Q: The target is a PilZ domain-containing protein from Thermodesulfobacteriota.

Target sequence: MTEKRHYERVRFVEQAQVHCGDNIYSCMVTDISLKGCLLEFEQENLEQLCSDQSCEITLQLKGSDIVLRFEANTTHTHLHTVGFQFKSMPPESMTHLRRLLELNTGNPEEIDRELNYMMKQFMH

Starting binder: NEIIKELKKLAKKSKNLSKEIQQLIYYIISSIESAKSEKRMKERKKMIRKILKKQLKKETNKEDREVIKELIEVLQ

Computed backbone of the complex, before any changes:
């Protein structure tokens, strides 16, 4: 096992949209963490989402008016699934993401430790 | 909740300067919000000040440096 910090992943199935350049894609979030998320698309081979392009992800939380917004880069593509690493997010999105992860993992102390680790890594 | 108000004010100030520092402030706000006890708050402030002092050593933009100094002061 590497010594790199592990980020808790929550299986989280919600509707999302990805904006890359002039294109908008509808998708489903399947997994989410403090570091990033996995999105599943109807279409395969979305290489147009690939490399060196920053995208905006919007996620509507079911049953509320809360919208999470992230700026993210693609990390990998495999068939219908694209991994994204978050680059930035507004404070409202960070607050809601943290709470979502705390509730779904039942481990607020671990999420707290992950946030601190992410903050340290961000400065590098 | 004066610390959070000050941190949010500084985040708006840095909005036109650097995305990196702005995002750092957002992480700091979330970290302070999650501190549920006085003991945890003191520990959190100390850790964050260490991170900010390390960033200050390598930061060359004058505006970002001033914001980092202000953040350290707010978190005393």
């Amino acid at each position: 096992m590497t010594e790199k910090r592990h980020y808790e992943r929550v299986r989280f199935v919600e509707q999302a949209q990805v904006h890359c350049g002039d294109n908008i894609y509808s998708c489903m979030v399947t997994d989410i963490s403090l570091k990033g998320c996995l999105l599943e698309f109807e279409q395969e081979n979305l290489e147009q989402l690939c490399s060196d392009q920053s995208c905006e992800i919007t996620l509507q939380l079911k049953g509320s008016d809360i919208v999470l917004r992230f700026e993210a880069n693609t990390t990998h593509t495999h068939l219908h699934t694209v991994g994204f690493q978050f680059k930035s997010m507004p404070p409202e999105s960070m607050t809601h993401l943290r709470r979502l992860l705390e509730l779904n993992t039942g481990n607020p102390e671990e999420i707290d430790r992950e946030l601190n680790y992410m903050m340290k890594q961000f400065m590098h | 909740n004066e610390i959070i108000k000050e941190l949010k004010k500084l985040a708006k100030k840095s909005k036109n300067l650097s995305k990196e520092i702005q995002q750092l402030i957002y992480y700091i706000i979330s970290s302070i919000e999650s501190a549920k006890s006085e003991k945890r708050m003191k520990e959190r402030k100390k850790m964050i000040r260490k991170i900010l002092k390390k960033q200050l050593k390598k930061e060359t933009n004058k505006e970002d440096r001033e914001v980092i100094k202000e953040l350290i002061e707010v978190l005393q």

A: All structures and binding outcomes discussed here are computed predictions, not measurements.

Q: What does p.Gln22Tyr do to the starting binder?

A: It is predicted to impair binding. Gln22, in the binder's second helix, has no steady target contact, and the variant cannot be placed reliably, so contacts do not explain the loss. The starting binder remains the template, the best design so far, on which each variant is built.

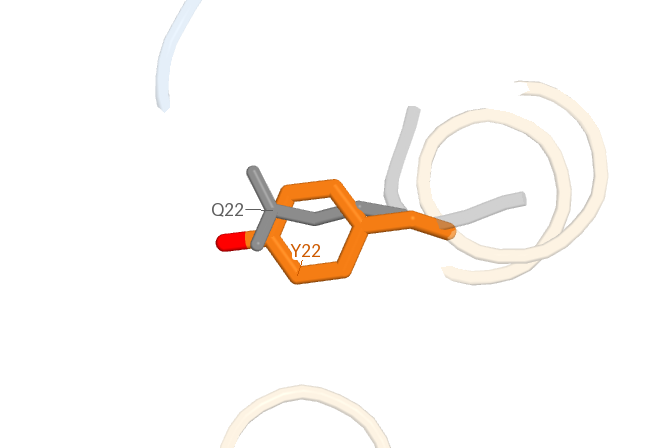
The p.Gln22Tyr change, old side chain gray and new orange, with no target residue (blue in close-ups) near enough to draw. The close-ups each come from a single predicted structure, whose polar contacts are dashed; the text counts only contacts that most of the models share.

Q: What about p.Gln23Phe, p.Tyr27Leu, p.Arg40Tyr and p.Lys58Trp together?

A: The set is computed to be unfavorable, and the template stays. In the template, Gln23 and Lys58 hydrogen-bond to the target's backbone, Tyr27 lies against target Met94, Met118, Met119 and Phe122, and Arg40 pairs with target Glu109 and Asp112. Losing those polar links may matter, but the variant has no dependable pose to confirm it.

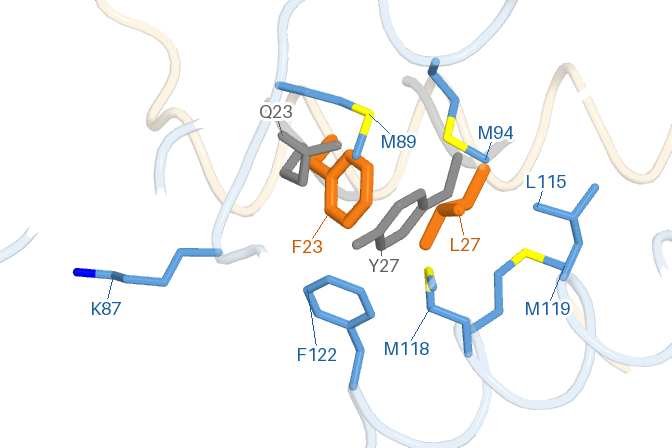
The p.Gln23Phe and p.Tyr27Leu changes, with target residues including Met89, Met94, Met119 and Phe122.

Q: And p.Gln23Leu, p.Arg44Gln, p.Met47His and p.Gln55Phe?

A: These are predicted to impair binding and are dropped. Leucine cannot reproduce binder Gln23's hydrogen bond to the target's Met89 backbone, and glutamine lacks the charge that pairs binder Arg44 with target Asp112. Either could contribute, though the new contacts are uncertain.

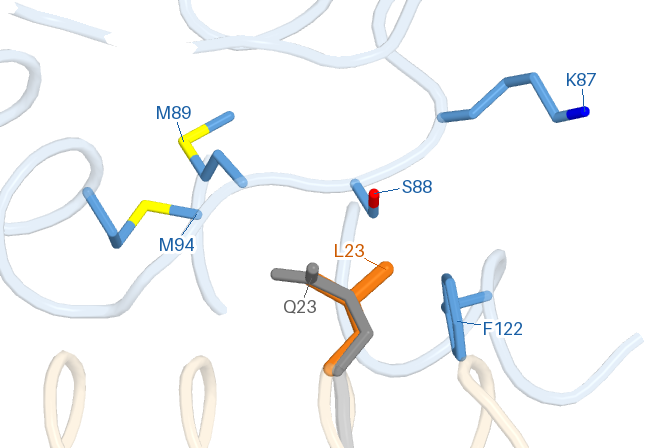
The p.Gln23Leu change, laid onto the template's pose, near target Ser88, Met89 and Phe122.

Q: How do p.Gln23Glu, p.Ser31Tyr, p.Ile51Ala and p.Lys54Pro fare?

A: They are computed to be unfavorable, with no trustworthy pose, so the template holds. Binder Ile51 rests against target Met119, Lys120 and Met123, and alanine offers much less surface. Binder Lys54 has no steady contact, but proline there may distort the third helix.

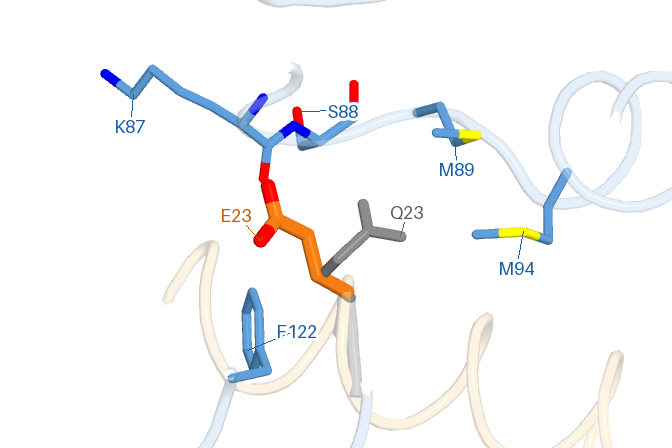
The p.Gln23Glu change, laid onto the template's pose, near target Lys87, Ser88 and Met89.

Q: What happens with p.Gln55Val?

A: It is predicted to improve binding greatly. Gln55, in the binder's third helix, only grazes target Met123, whereas valine packs against target Phe122. A compact nonpolar side chain probably suits that aromatic ring better than an amide does. Binder Ser31 also gains contact with target Leu115, and binder Lys58 a hydrogen bond to the target's His124 backbone. This variant becomes the template.

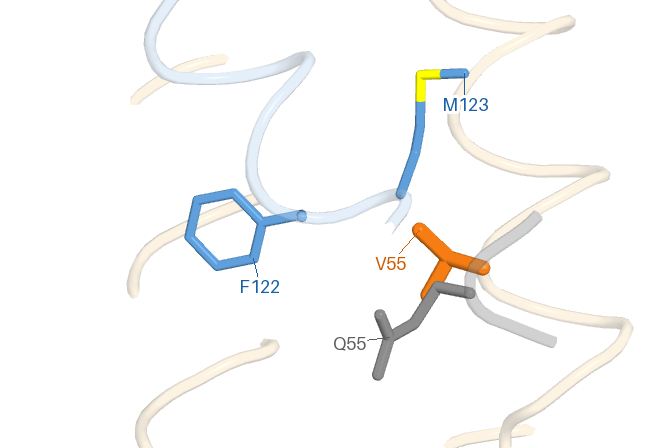
The p.Gln55Val change beside target Phe122 and Met123.

Q: What of p.Glu20His, p.Leu24Val, p.Glu33Asp and p.Ser34Val?

A: The combination is computed to be strongly unfavorable and is not kept. In the template, Glu20 and Leu24 touch target Phe122, Glu33 pairs with target Arg98, and Ser34 hydrogen-bonds to target Asp112. The valines shorten one side chain and remove a hydroxyl from another, but without a reliable pose the cause stays open.

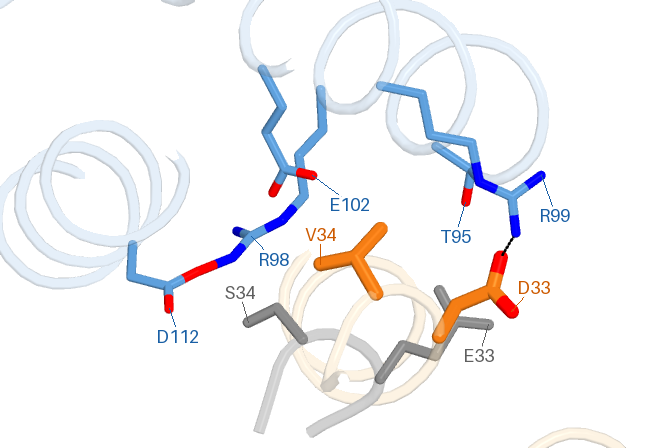
The p.Ser34Val and p.Glu33Asp changes with target Thr95, Arg98, Arg99, Glu102 and Asp112.

Q: How about p.Gln22Tyr, p.Gln23Phe, p.Tyr26Ser and p.Ser30Ala?

A: Together they are predicted to improve binding, and all carry forward. Binder Phe23 trades glutamine's hydrogen bond for broader packing across target Phe86, Lys87, Ser88, Met89, Met94 and Phe122. Binder Ser26 now supplies the bond to the target's Met89 backbone, while Tyr22 covers target Pro90 and Pro91, as Tyr26 did. Binder Ala30 gives up a hydrogen bond to target Arg98 and touches target Leu115. This exchange of roles may explain why Tyr22 and Phe23 fit here despite appearing in unfavorable variants earlier.

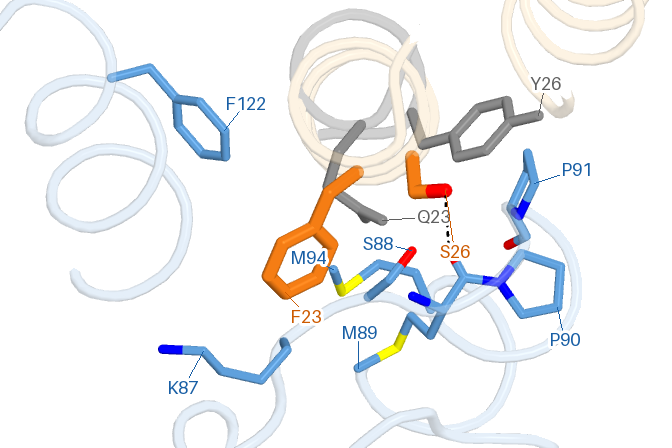
The p.Gln23Phe and p.Tyr26Ser changes, with target residues including Met89, Pro91, Met94 and Phe122.

Q: What do p.Lys19Gln, p.Ser26Tyr, p.Ala30Tyr and p.Ile51Met do?

A: They are predicted to impair binding severely, leaving the template in place. Binder Lys19 loses the charge it pairs with target Glu71, and tyrosines replace small residues facing target Met89 and Leu115. Crowding beside binder Tyr22 and Phe23 is plausible, though no clear pose emerges.

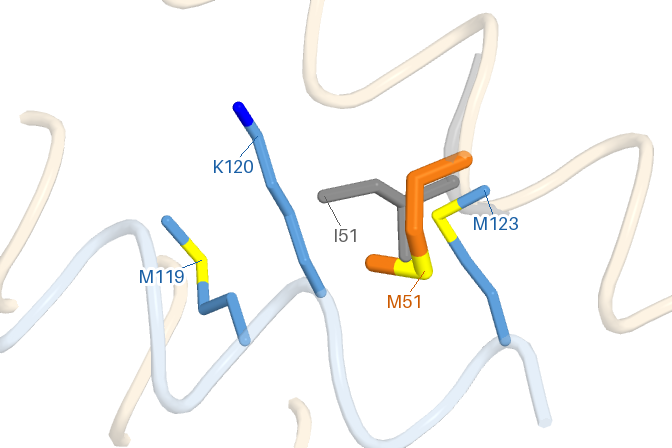
The p.Ile51Met change, laid onto the template's pose, with target Met119, Lys120 and Met123.

Q: And p.Glu20Thr, p.Tyr22Gln, p.Ile28Val and p.Ser31Tyr?

A: This variant is computed to be unfavorable and is set aside. Binder Gln22 loses tyrosine's packing on target Pro90 and Pro91. Binder Tyr31 adds contact with target Asp112 and Leu115 but lacks serine's hydrogen bond to target Asn116. Either loss may count, while binder positions 20 and 28 keep their contacts.

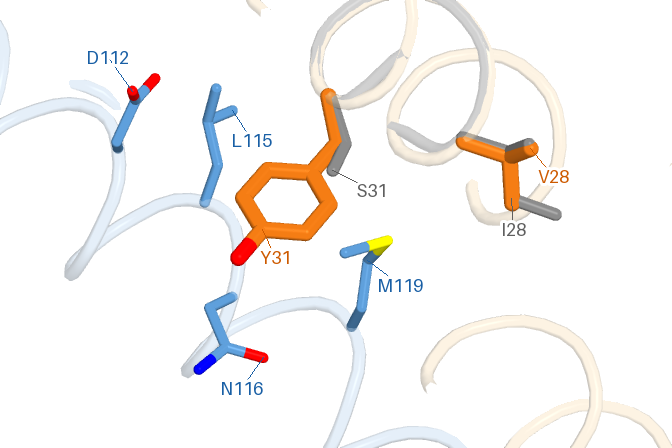
The p.Ser31Tyr and p.Ile28Val changes with target Asp112, Leu115, Asn116 and Met119.

Q: What comes of p.Lys8Ala, p.Leu24Phe, p.Tyr27Phe and p.Arg40Lys?

A: They are predicted to impair binding, so the template stands. Binder Phe24 gains target Met119, but binder positions 27 and 55 lose target Phe122. Binder Lys40 keeps the salt bridge to target Glu109 without the one to Asp112, and binder Lys54 and Lys58 lose contacts with target Met123. The third helix may be seated less well.

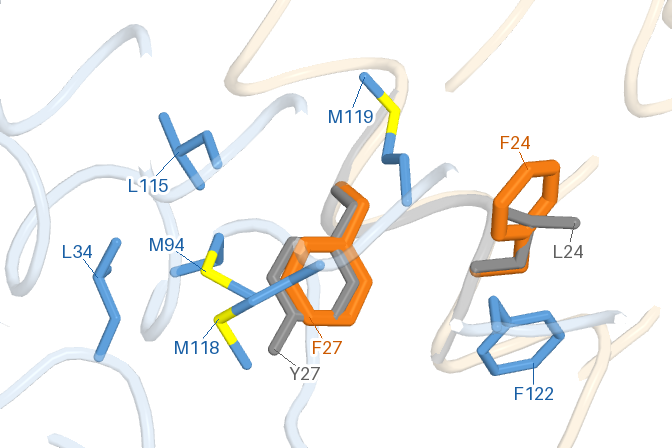
The p.Tyr27Phe and p.Leu24Phe changes, with target residues including Met94, Met118, Met119 and Phe122.

Q: What does p.Lys8Tyr do alone?

A: It is computed to be roughly neutral and is not adopted. Lys8, in the binder's first helix, has no steady contact, while tyrosine reaches target Pro91 and Glu92. Extra contact does not necessarily strengthen predicted binding.

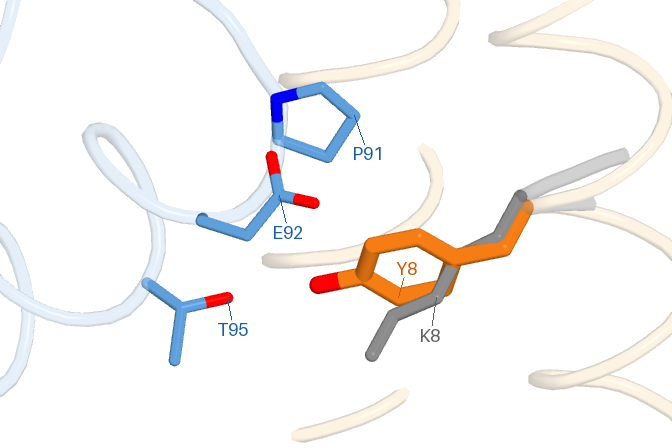
The p.Lys8Tyr change with target Pro91, Glu92 and Thr95.

Q: How do p.Ala11Phe, p.Tyr27Phe, p.Ile28Val and p.Glu33Arg turn out?

A: They are computed to be highly unfavorable, and none is kept. Binder Arg33 pairs with target Glu92 in place of glutamate's bridge to target Arg98, which may now repel it. Binder Phe11 packs on target Pro91 while Tyr22 loses that contact, suggesting competition for space. Binder positions 27 and 28 keep their partners.

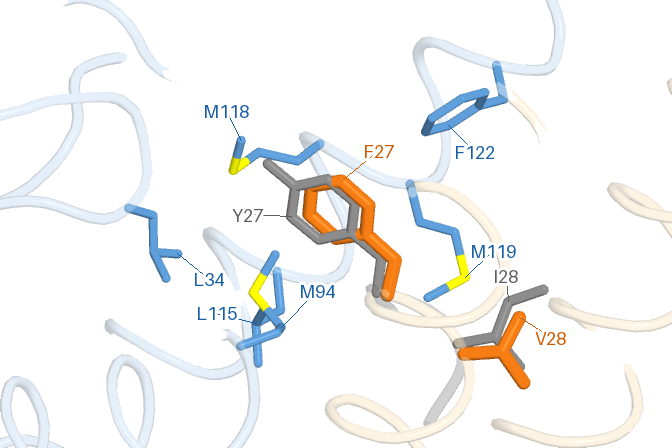
The p.Tyr27Phe and p.Ile28Val changes, with target residues including Leu115, Met118, Met119 and Phe122.

Q: What about p.Phe23Ala, p.Ser26Asn, p.Ile29Lys and p.Arg44Lys?

A: These are predicted to impair binding greatly, and the template is unchanged. The binder adopts a different pose, losing Phe23's broad packing, Ser26's bond to target Met89 and Ile29's contact with target Pro91. Binder Lys44 pairs with target Glu56 and Glu71 instead of Asp112. The second helix has probably lost its anchorage.

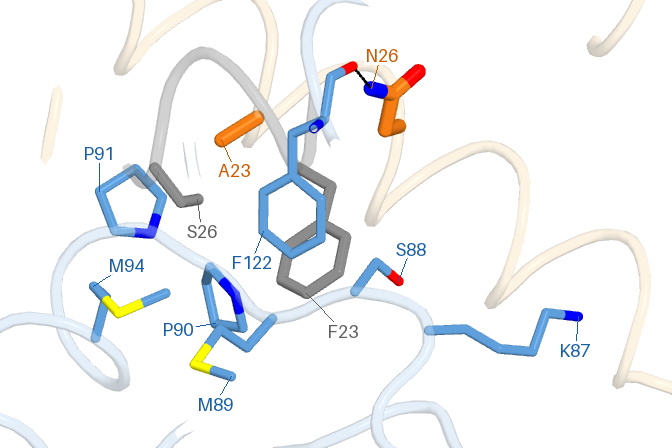
The p.Phe23Ala and p.Ser26Asn changes, with target residues including Ser88, Met89 and Phe122.

Q: And p.Tyr27Ile, p.Ser34Gln, p.Met47Phe and p.Ile48Val?

A: The set is computed to be favorable and becomes the template. Binder Ile27 keeps target Met118, Met119 and Phe122 but releases Met94 and Leu115. Binder Gln34 reaches farther than serine, exchanging a hydrogen bond to target Asp112 for bonds to Glu102 and the Pro108 backbone. Binder Phe47 adds target Met119 to Asn116 and Lys120, and binder Val48 stays on that methionine. Longer polar reach and added packing may both help, but no change is isolated.

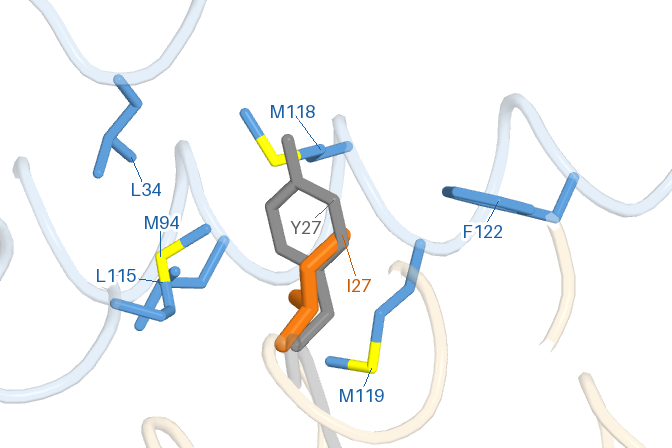
The p.Tyr27Ile change, with target residues including Met118, Met119 and Phe122.

Q: What is the effect of p.Glu33Asp?

A: Predicted binding is about the same, so the template stays. Binder Asp33 swaps a hydrogen bond to target Thr95 for salt bridges with Arg98 and Arg99, while binder Gln34 loses its hydrogen bonds. The gains and losses may cancel.

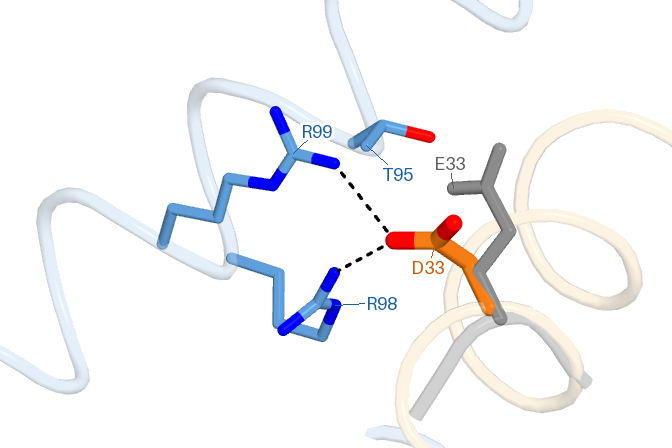
The p.Glu33Asp change with target Thr95, Arg98 and Arg99.

Q: How about p.Tyr22Phe, p.Phe47Asn, p.Ile51His and p.Lys58Phe?

A: They are computed to be strongly unfavorable and are discarded. Binder positions 47 and 51, now polar, leave target Met119 and Lys120 for the region around Leu103. Binder Phe22 moves from the target's prolines to Asp65, and binder Phe58 loses lysine's hold on the target's C-terminal backbone. The usual site seems to need nonpolar packing and a hydrogen-bond donor from the third helix.

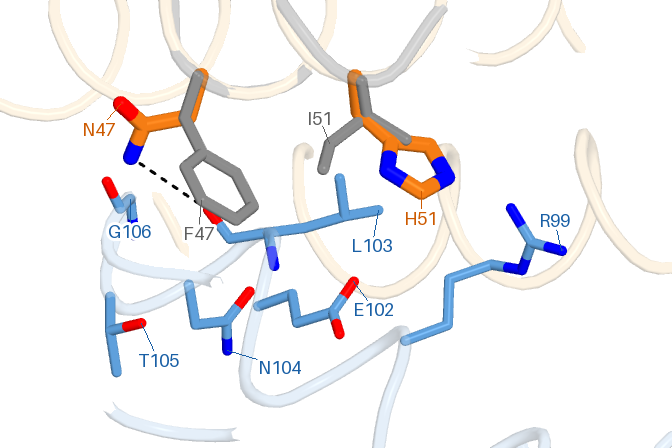
The p.Ile51His and p.Phe47Asn changes, with the template laid onto the variant's pose, near target Glu102, Leu103 and Gly106.

Q: What does p.Glu20Leu do?

A: It is computed to be about neutral and is not retained. Binder Glu20 only brushes target Phe122, and leucine packs against it. Other binder residues already cover that ring, perhaps leaving little to gain.

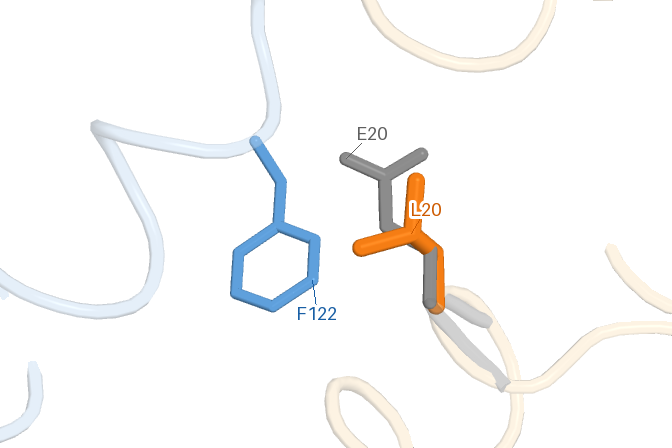
The p.Glu20Leu change beside target Phe122.

Q: And p.Lys19Glu?

A: It is predicted to leave binding essentially unchanged, and the template keeps lysine. Binder Lys19 pairs with target Glu71, whereas glutamate pairs with target Lys87 and touches Ser88. Either charge apparently finds a partner.

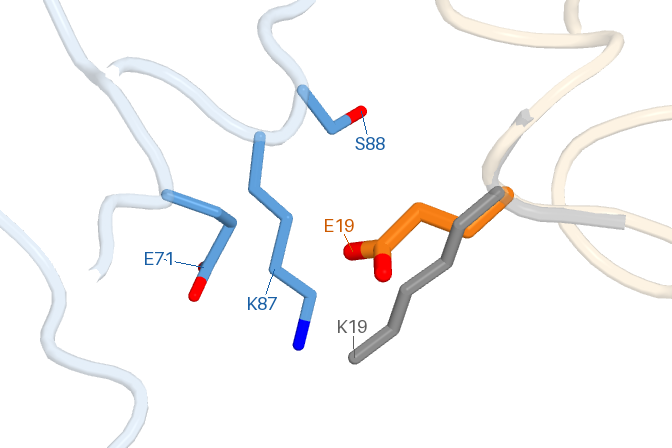
The p.Lys19Glu change with target Glu71, Lys87 and Ser88.

Q: Which design is best overall?

A: The current template, carrying p.Gln22Tyr, p.Gln23Phe, p.Tyr26Ser, p.Tyr27Ile, p.Ser30Ala, p.Ser34Gln, p.Met47Phe, p.Ile48Val and p.Gln55Val. Together these are predicted to improve binding greatly over the start, with a confidently modelled interface.

Final binder: NEIIKELKKLAKKSKNLSKEIYFLISIIIASIEQAKSEKRMKERKKFVRKILKKVLKKETNKEDREVIKELIEVLQ

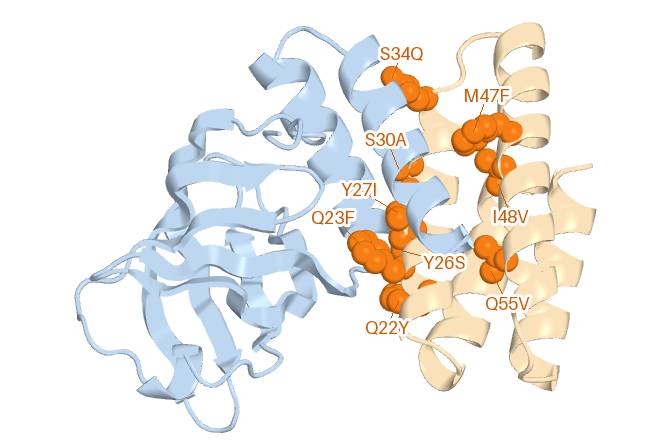
The whole final complex, target pale blue and binder pale orange, with side chains that differ from the start as orange spheres.

Q: What does this target want from a binder?

A: The predictions favor a nonpolar face over target Met118, Met119, Phe122 and Met123, built from binder Leu24, Ile27, Phe47, Val48, Ile51 and Val55. Only Val55 has its benefit shown in isolation. Along target Phe86 to Pro91, they favor aromatic binder residues at 22 and 23 combined with a small hydrogen-bonding residue at 26 and a small neighbor at 30.

Around that core they favor polar links: binder Gln34 to target Glu102, binder Arg44 to target Asp112, and binder Lys58 to the target's C-terminal backbone. Binder positions 8, 19 and 20 tolerate the single changes tried, and 33 accepts either acidic residue. Judging from combined changes only, the predictions disfavor binders with alanine at 23, tyrosines at both 26 and 30, arginine at 33, polar residues at 47 and 51, proline within the third helix, or an aromatic residue at 58.